A leucine on the short loop between two helices marks this site on a type II toxin-antitoxin system RelE/ParE family toxin from Spirosomataceae. Nonpolar side chains lie beside it, and lysines are scattered around them. The binder was a 118-residue nanobody. Nothing was tested at the bench, and all structures and effects on binding came from a model.

Target sequence: MGGRKIIVRQSVADSIAGIAWFIESKGLVKTAEKFSDSVYDFLEKLGQPLREYNVCRDPDRALLGYKCVVFKKKYTIVFIESTDELLICEFIPSKLIYW

Starting nanobody: QVKLEESGGGLVQAGGSLRLSCAASGSIDDFFLIGWFRQAPGKEREFVADILTSDDDTYYADSVKGRFTIYRDNYKNTVYLQMNSLKPEDTAVYYCNALDLGKRASYWGQGTQVTVSS

Co-folded model of the target and the binder:
């Protein structure tokens, strides 16, 4: 495929699992599964060839060269790009990053 | 205080249709999802359908798939459950549910009775 490998930081995987568990605990088992799957599907697509990403708008993350993308309008995925990999560093509600 | 108010229940003949409404006191975009559950006498509450506020993605219980449609109208700040081809086994109290991920909270309406006669 010529794309880049996606490496997910453990803290991010734990966050996704925690959200999925909360949804499941409310009796929404399949919805929880679909949410978790959709996040990981989106992450895998970030490594596709010829994808370009913007530096985060948040000044602190921008200064450090972090990239940001929005997932489903409400979540921001923060990552570091290298030649062969994308390291997924954060998965958080967008309102916690933006002004 | 989050308030959910259901309406639209009633008595209907088998094969008929009803549309349930769930109105929220705050913006429905603030929730992760809005959903419907139902509880028949002597049975446990069961999932019916839900809709994600982020992209309107939906999911249905197998027992209602193809007959019920959940959708929302952001202008009216309301989620609807269109119930077609109703069967006596659909008779239950229907509850609206909203999930707020930021607060780790779940909210319920008071319920609306749906009765399907044969």
């Amino acid at each position: 495929m010529g794309g880049r490998k996606i490496i997910v930081r453990q803290s991010v995987a734990d966050s996704i699992a925690g959200i999925a568990w909360f949804i499941e605990s409310k009796g929404l088992v399949k919805t929880a599964e679909k949410f978790s799957d959709s996040v990981y599907d989106f992450l895998e697509k970030l490594g596709q060839p010829l994808r370009e990403y913007n530096v985060c708008r948040d000044p602190d993350r921008a200064l450090l060269g972090y990239k940001c993308v929005v997932f489903k309008k409400k979540y921001t995925i923060v990552f570091i790009e290298s030649t062969d990999e994308l390291l997924i560093c954060e998965f958080i509600p967008s309102k916690l990053i933006y002004w | 205080q989050v308030k959910l108010e259901e309406s639209g229940g009633g008595l209907v003949q088998a094969g008929g249709s009803l549309r349930l409404s769930c109105a929220a006191s705050g913006s429905i975009d603030d929730f992760f999802l809005i959903g419907w559950f139902r509880q028949a006498p002597g049975k446990e509450r069961e999932f019916v359908a839900d809709i994600l506020t982020s992209d309107d993605d939906t999911y249905y219980a197998d027992s209602v798939k193809g007959r019920f449609t959940i959708y929302r109208d952001n202008y009216k700040n309301t989620v609807y459950l269109q119930m077609n081809s109703l069967k006596p086994e659909d008779t239950a109290v229907y509850y609206c549910n909203a999930l707020d991920l930021g607060k780790r909270a779940s909210y319920w309406g008071q319920g609306t009775q749906v009765t399907v006669s044969s």

Numbering runs sequentially along each chain rather than by an antibody scheme, and all mutations were in the binder. At the start, binder L33, F37, F47 and L99 surrounded that leucine, the target's L28. CDR3 lay against target I19, F22, I23 and K26, while CDR1 and CDR2 made polar contacts with target T31, K34, K72 and K74.

The first trial, F32Y+L33V+L52I, came out ahead of the starting design in the prediction. In CDR1, Y32 kept the phenylalanine's contacts with target I23 and F35, and V33 touched target T31 as well as L28. In CDR2, I52 settled against T31, which the leucine had only grazed. Binder L101 also reached target F35 and Y75, although hydrogen bonds from binder F31 and T53 to target K74 disappeared. Closer packing around T31 may have outweighed those losses, but the credit could not be divided. All three mutations were carried forward.

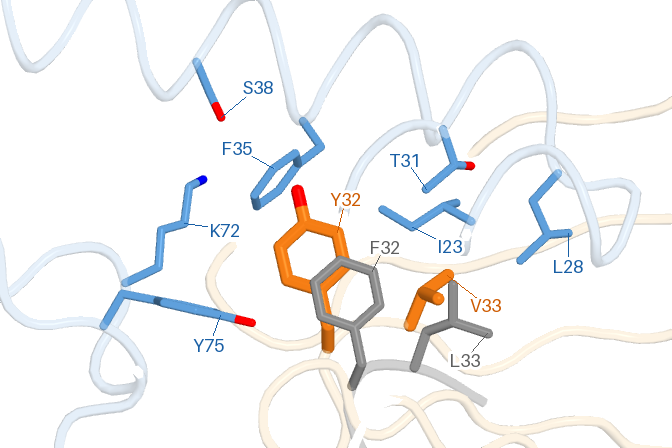
F32Y and L33V near target I23, L28, T31 and F35, with old side chains in gray, new ones in orange and target residues in blue. The close-ups each come from a single predicted structure, whose polar contacts are dashed; a bond that most other predictions lack is treated as absent in the text.

G102P, in CDR3, scored above the running best and was kept. Glycine had scarcely reached the target's Y75 and P93, whereas proline rested against both. Its ring offers a compact nonpolar surface and restricts the backbone, so it probably filled a gap while steadying the loop.

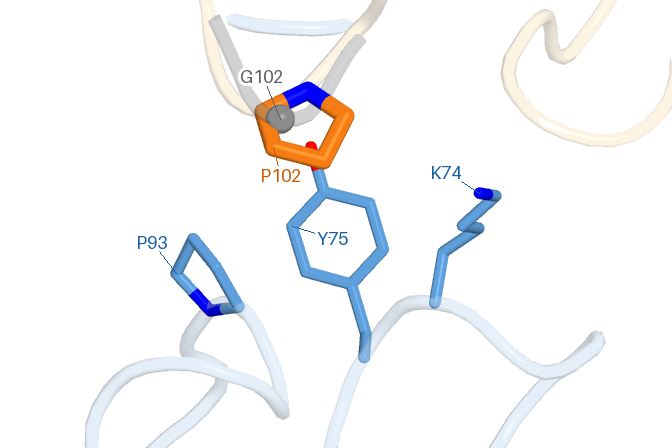
G102P beside target K74, Y75 and P93.

L99P, also in CDR3, was expected to hurt badly and was dropped. Proline touched the same target residues as leucine: F22, I23, K26 and L28. Farther away, CDR2 lost its hydrogen bonds from S54 to target K72 and from the T58 backbone to target K34. The local contacts did not explain so large a fall. Proline lacks a backbone NH and may have distorted the base of the loop.

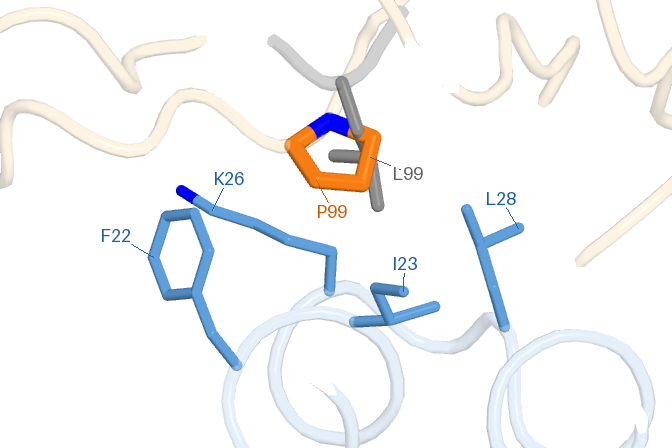
L99P among target F22, I23, K26 and L28.

With I28L+I34V+R104M, the design came out ahead in the prediction and became the running best. Binder positions 28 and 34, in CDR1, had no stable contact with the target before or after. In CDR3, arginine had lain against target I19 and F22, and methionine kept only F22, while binder P102 gained target K74. An uncharged side chain might suit this nonpolar patch on a lysine-rich surface, but the CDR1 mutations could equally have acted through the nanobody's own structure.

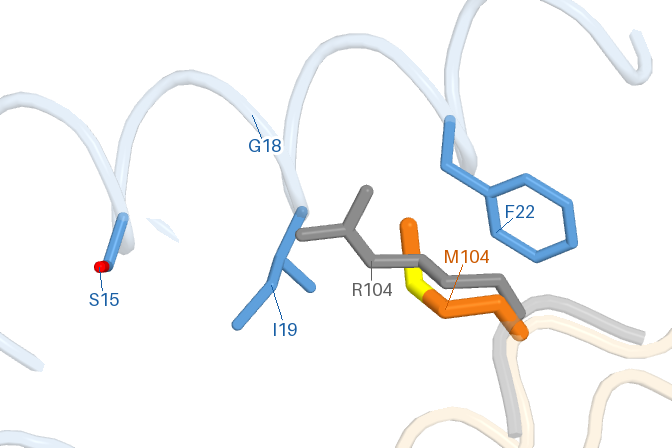
R104M near target G18, I19 and F22.

Y32I scored far below the running best and was not kept. In that design the CDR1 tyrosine spanned target F35 and K72, but isoleucine reached only F35. Binder S54 also lost its hydrogen bond to K72, and binder L101 lost F35. Since phenylalanine had served here too, the likely need was for an aromatic ring, whose length and flat face a branched side chain cannot supply.

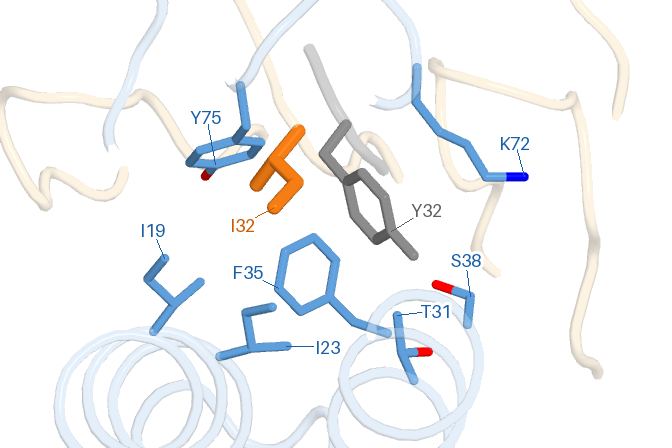
Y32I with target I23, F35, K72 and Y75.

L99Q fell behind in the prediction, leaving leucine in place. Of the leucine's partners on the target, glutamine held on to K26 and let go of F22, I23 and L28. An amide needs hydrogen-bonding partners, and this largely nonpolar cluster probably offered too few.

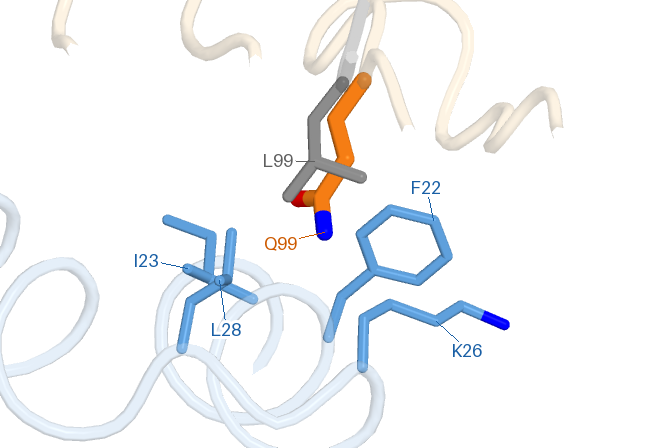
L99Q facing target F22, I23, K26 and L28.

P102L was expected to hurt and was set aside. Leucine still met target Y75 and P93 and traded K74 for K95. Next door, however, binder L101 lost both its packing and its backbone hydrogen bond with Y75. This suggested that proline contributed by positioning its neighbour as well as by covering surface.

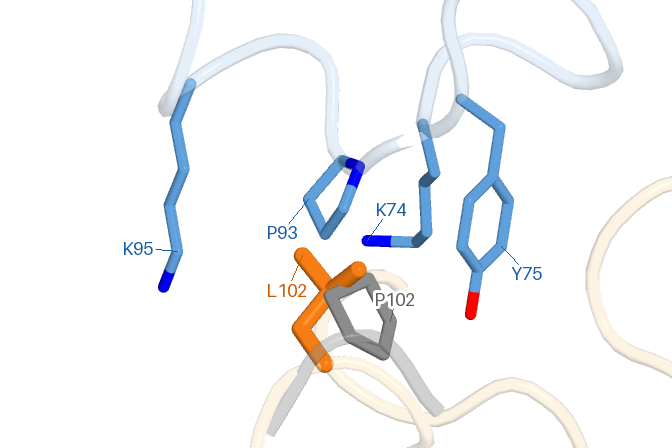
P102L beside target K74, Y75, P93 and K95.

I52T+S54G+L99R came out far behind in the prediction and was discarded. The model could not place this variant with confidence, so its contacts were unknown. The mutations removed the CDR2 isoleucine lying on target T31 and K34 and the serine bonded to target K72. They also put a positive charge where leucine had met target F22, I23, K26 and L28. Any of these could have contributed.

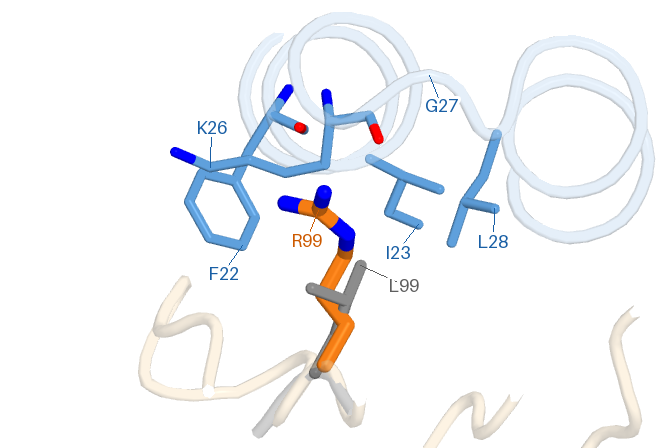
L99R, with the variant laid onto the earlier design's pose, near target F22, I23, K26 and L28.

D30S+D57E+L99E scored below the running best and was also dropped. In CDR1, S30 gained a backbone hydrogen bond to target K74, which the aspartate had only brushed. In CDR2, E57 preserved the salt bridge with target K34. Like glutamine, E99 retained only target K26 and gave up the nonpolar cluster. That resemblance made position 99 the likeliest cause, though this trial did not isolate it.

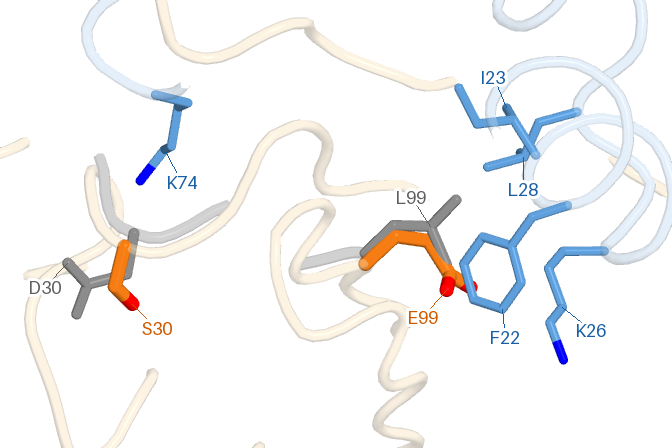
L99E and D30S with target F22, I23, K26, L28 and K74.

F31L+S54D+K103L finished about level in the prediction, and the running best stood. Position 31 in CDR1 stayed at the fringe of target K74, and position 103 in CDR3 lost its faint contact with target K95. In CDR2, D54 replaced the serine's hydrogen bond to target K72 with a salt bridge, while the bond from the binder's T58 backbone to target K34 disappeared. Gains and losses may have cancelled, or each may have been small.

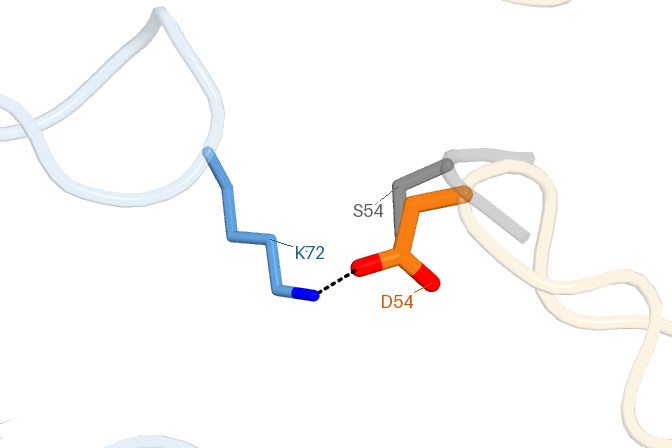
S54D next to target K72.

S54E alone scored about the same as the running best and was not adopted. Glutamate likewise formed a salt bridge with target K72, and the T58 bond to target K34 was again lost. Charge pairs at an interface's edge often gain little, because both partners must shed water. Serine's hydrogen bond was apparently sufficient.

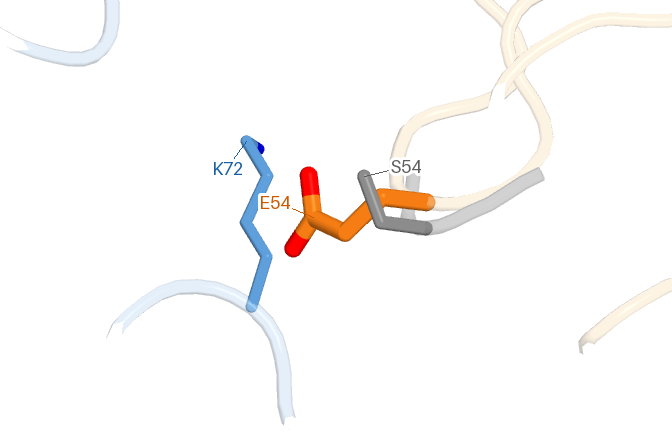
S54E next to target K72.

I52E+S54T+L99V was expected neither to help nor to hurt appreciably, and it was not carried forward. E52 still lay on target T31 and added salt bridges to K34 and K72, while T54 kept the serine's hydrogen bond to K72. The shorter V99 held target F22 and K26 but lost I23 and L28, and binder L101 lost its backbone bond to target Y75. The new charge pairs may have offset thinner packing, so valine could not be assumed to equal leucine.

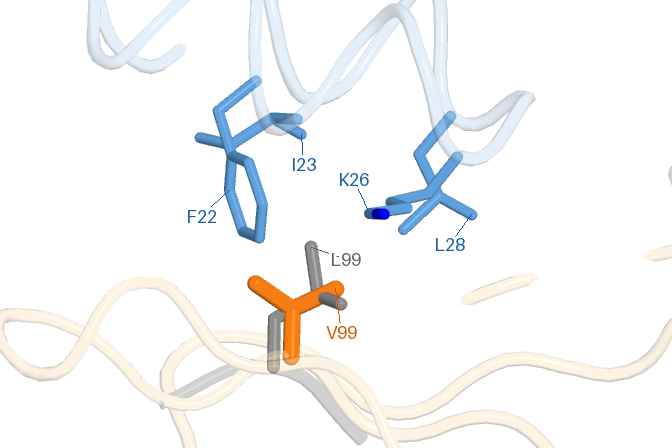
L99V among target F22, I23, K26 and L28.

Y32L+D50Y+P102F scored far below the running best and was rejected. No reliable pose emerged. The variant gave up the ring against target F35 and K72, the CDR2 aspartate that hydrogen-bonded to target T31, and the proline on target K74, Y75 and P93. Replacing Y32 or P102 had already been costly in the prediction, and the new bulky rings may have added crowding, but the effects could not be separated.

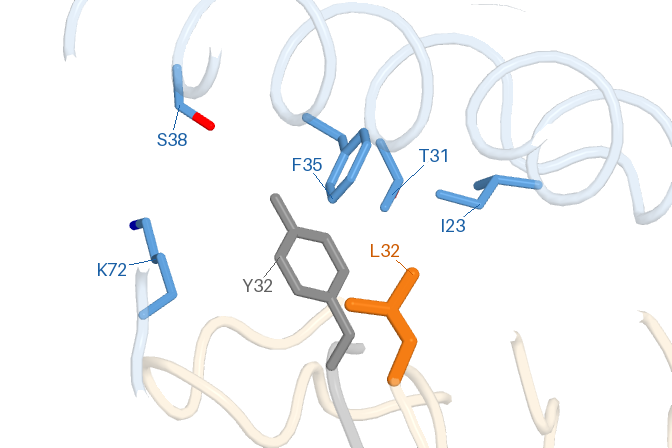
Y32L near target T31, F35 and K72.

D29T+Y32G+A105E was expected to hurt severely and was not retained. In CDR1, T29 lost the backbone hydrogen bond to target K74, and G32 made no lasting contact where tyrosine had covered target F35 and K72. Position 105 in CDR3 remained barely within reach of target F22. Binder V33 also slipped off target L28. Loss of the ring was the probable main cause, in line with Y32I, although the other mutations may have added to it.

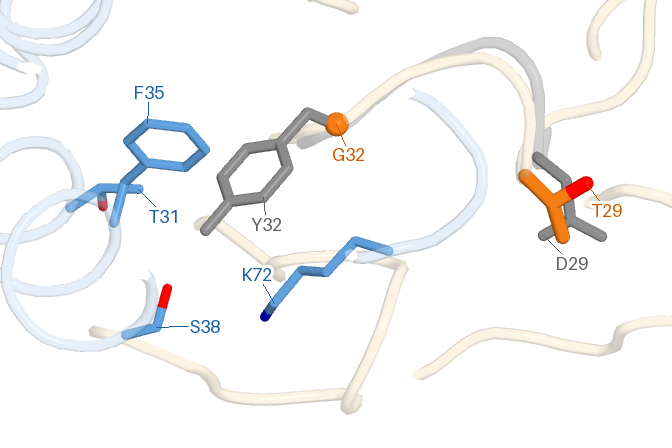
Y32G and D29T with target T31, F35 and K72.

Y59L, in CDR2, came out behind in the prediction, so tyrosine stayed. Leucine kept the contact with target K30 and added T31 and K34. Yet binder V33 lost target L28 and T31, and binder I52 lost T31. The broader contact at position 59 seemed to come at the expense of more useful packing nearby.

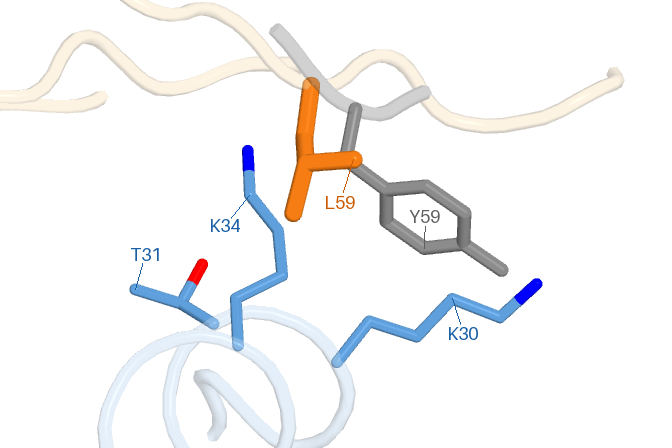
Y59L alongside target K30, T31 and K34.

D50T scored below the running best and was left out. Threonine preserved the aspartate's hydrogen bond to target T31 and also touched target L28. Meanwhile, binder V33 lost L28, framework F37 lost target G27, and binder I52 lost target K34. The branched side chain may have disturbed the fit around the target's loop, or the missing negative charge may have mattered among so many lysines.

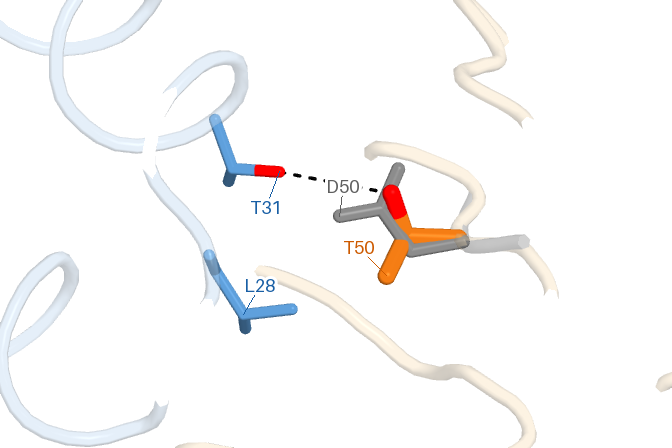
D50T beside target L28 and T31.

The best design overall carried I28L+F32Y+L33V+I34V+L52I+G102P+R104M. It came out far ahead of the starting nanobody in the prediction, with a confidently modelled interface.

Final nanobody: QVKLEESGGGLVQAGGSLRLSCAASGSLDDFYVVGWFRQAPGKEREFVADIITSDDDTYYADSVKGRFTIYRDNYKNTVYLQMNSLKPEDTAVYYCNALDLPKMASYWGQGTQVTVSS

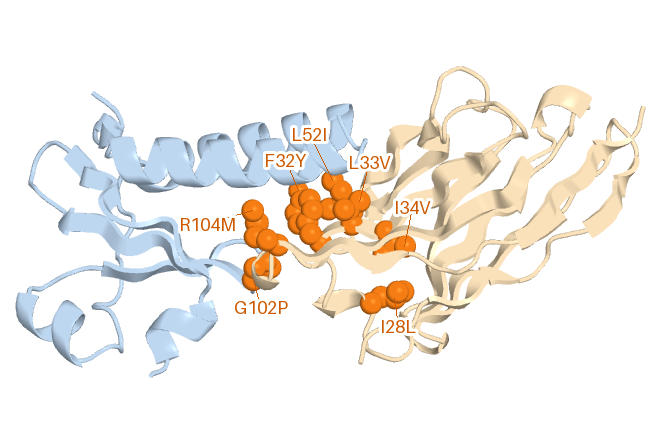
The whole final complex, with the target in pale blue, the binder in pale orange and side chains that differ from the start as orange spheres.

Against this target, the predictions favored a close nonpolar fit at the centre. They supported an aromatic ring at binder position 32 against target F35 and K72, leucine at 99 against target F22, I23, K26 and L28, and proline at 102 against target Y75 and P93. Binder V33, F37 and F47 enclosed target L28, and L101 linked the target's helical patch to Y75, although the last three were never varied. Along the target helix bearing K30, T31 and K34, aspartate was preferred to threonine at binder position 50, and tyrosine to leucine at 59.

The edge was more permissive. Serine, threonine or an acidic residue at binder position 54 could meet target K72, and extra salt bridges brought no clear predicted gain. The predictions argued against removing the ring at 32, placing proline or a polar or charged side chain at 99, enlarging 102, and accepting new contacts that loosened the packing around target L28 and T31.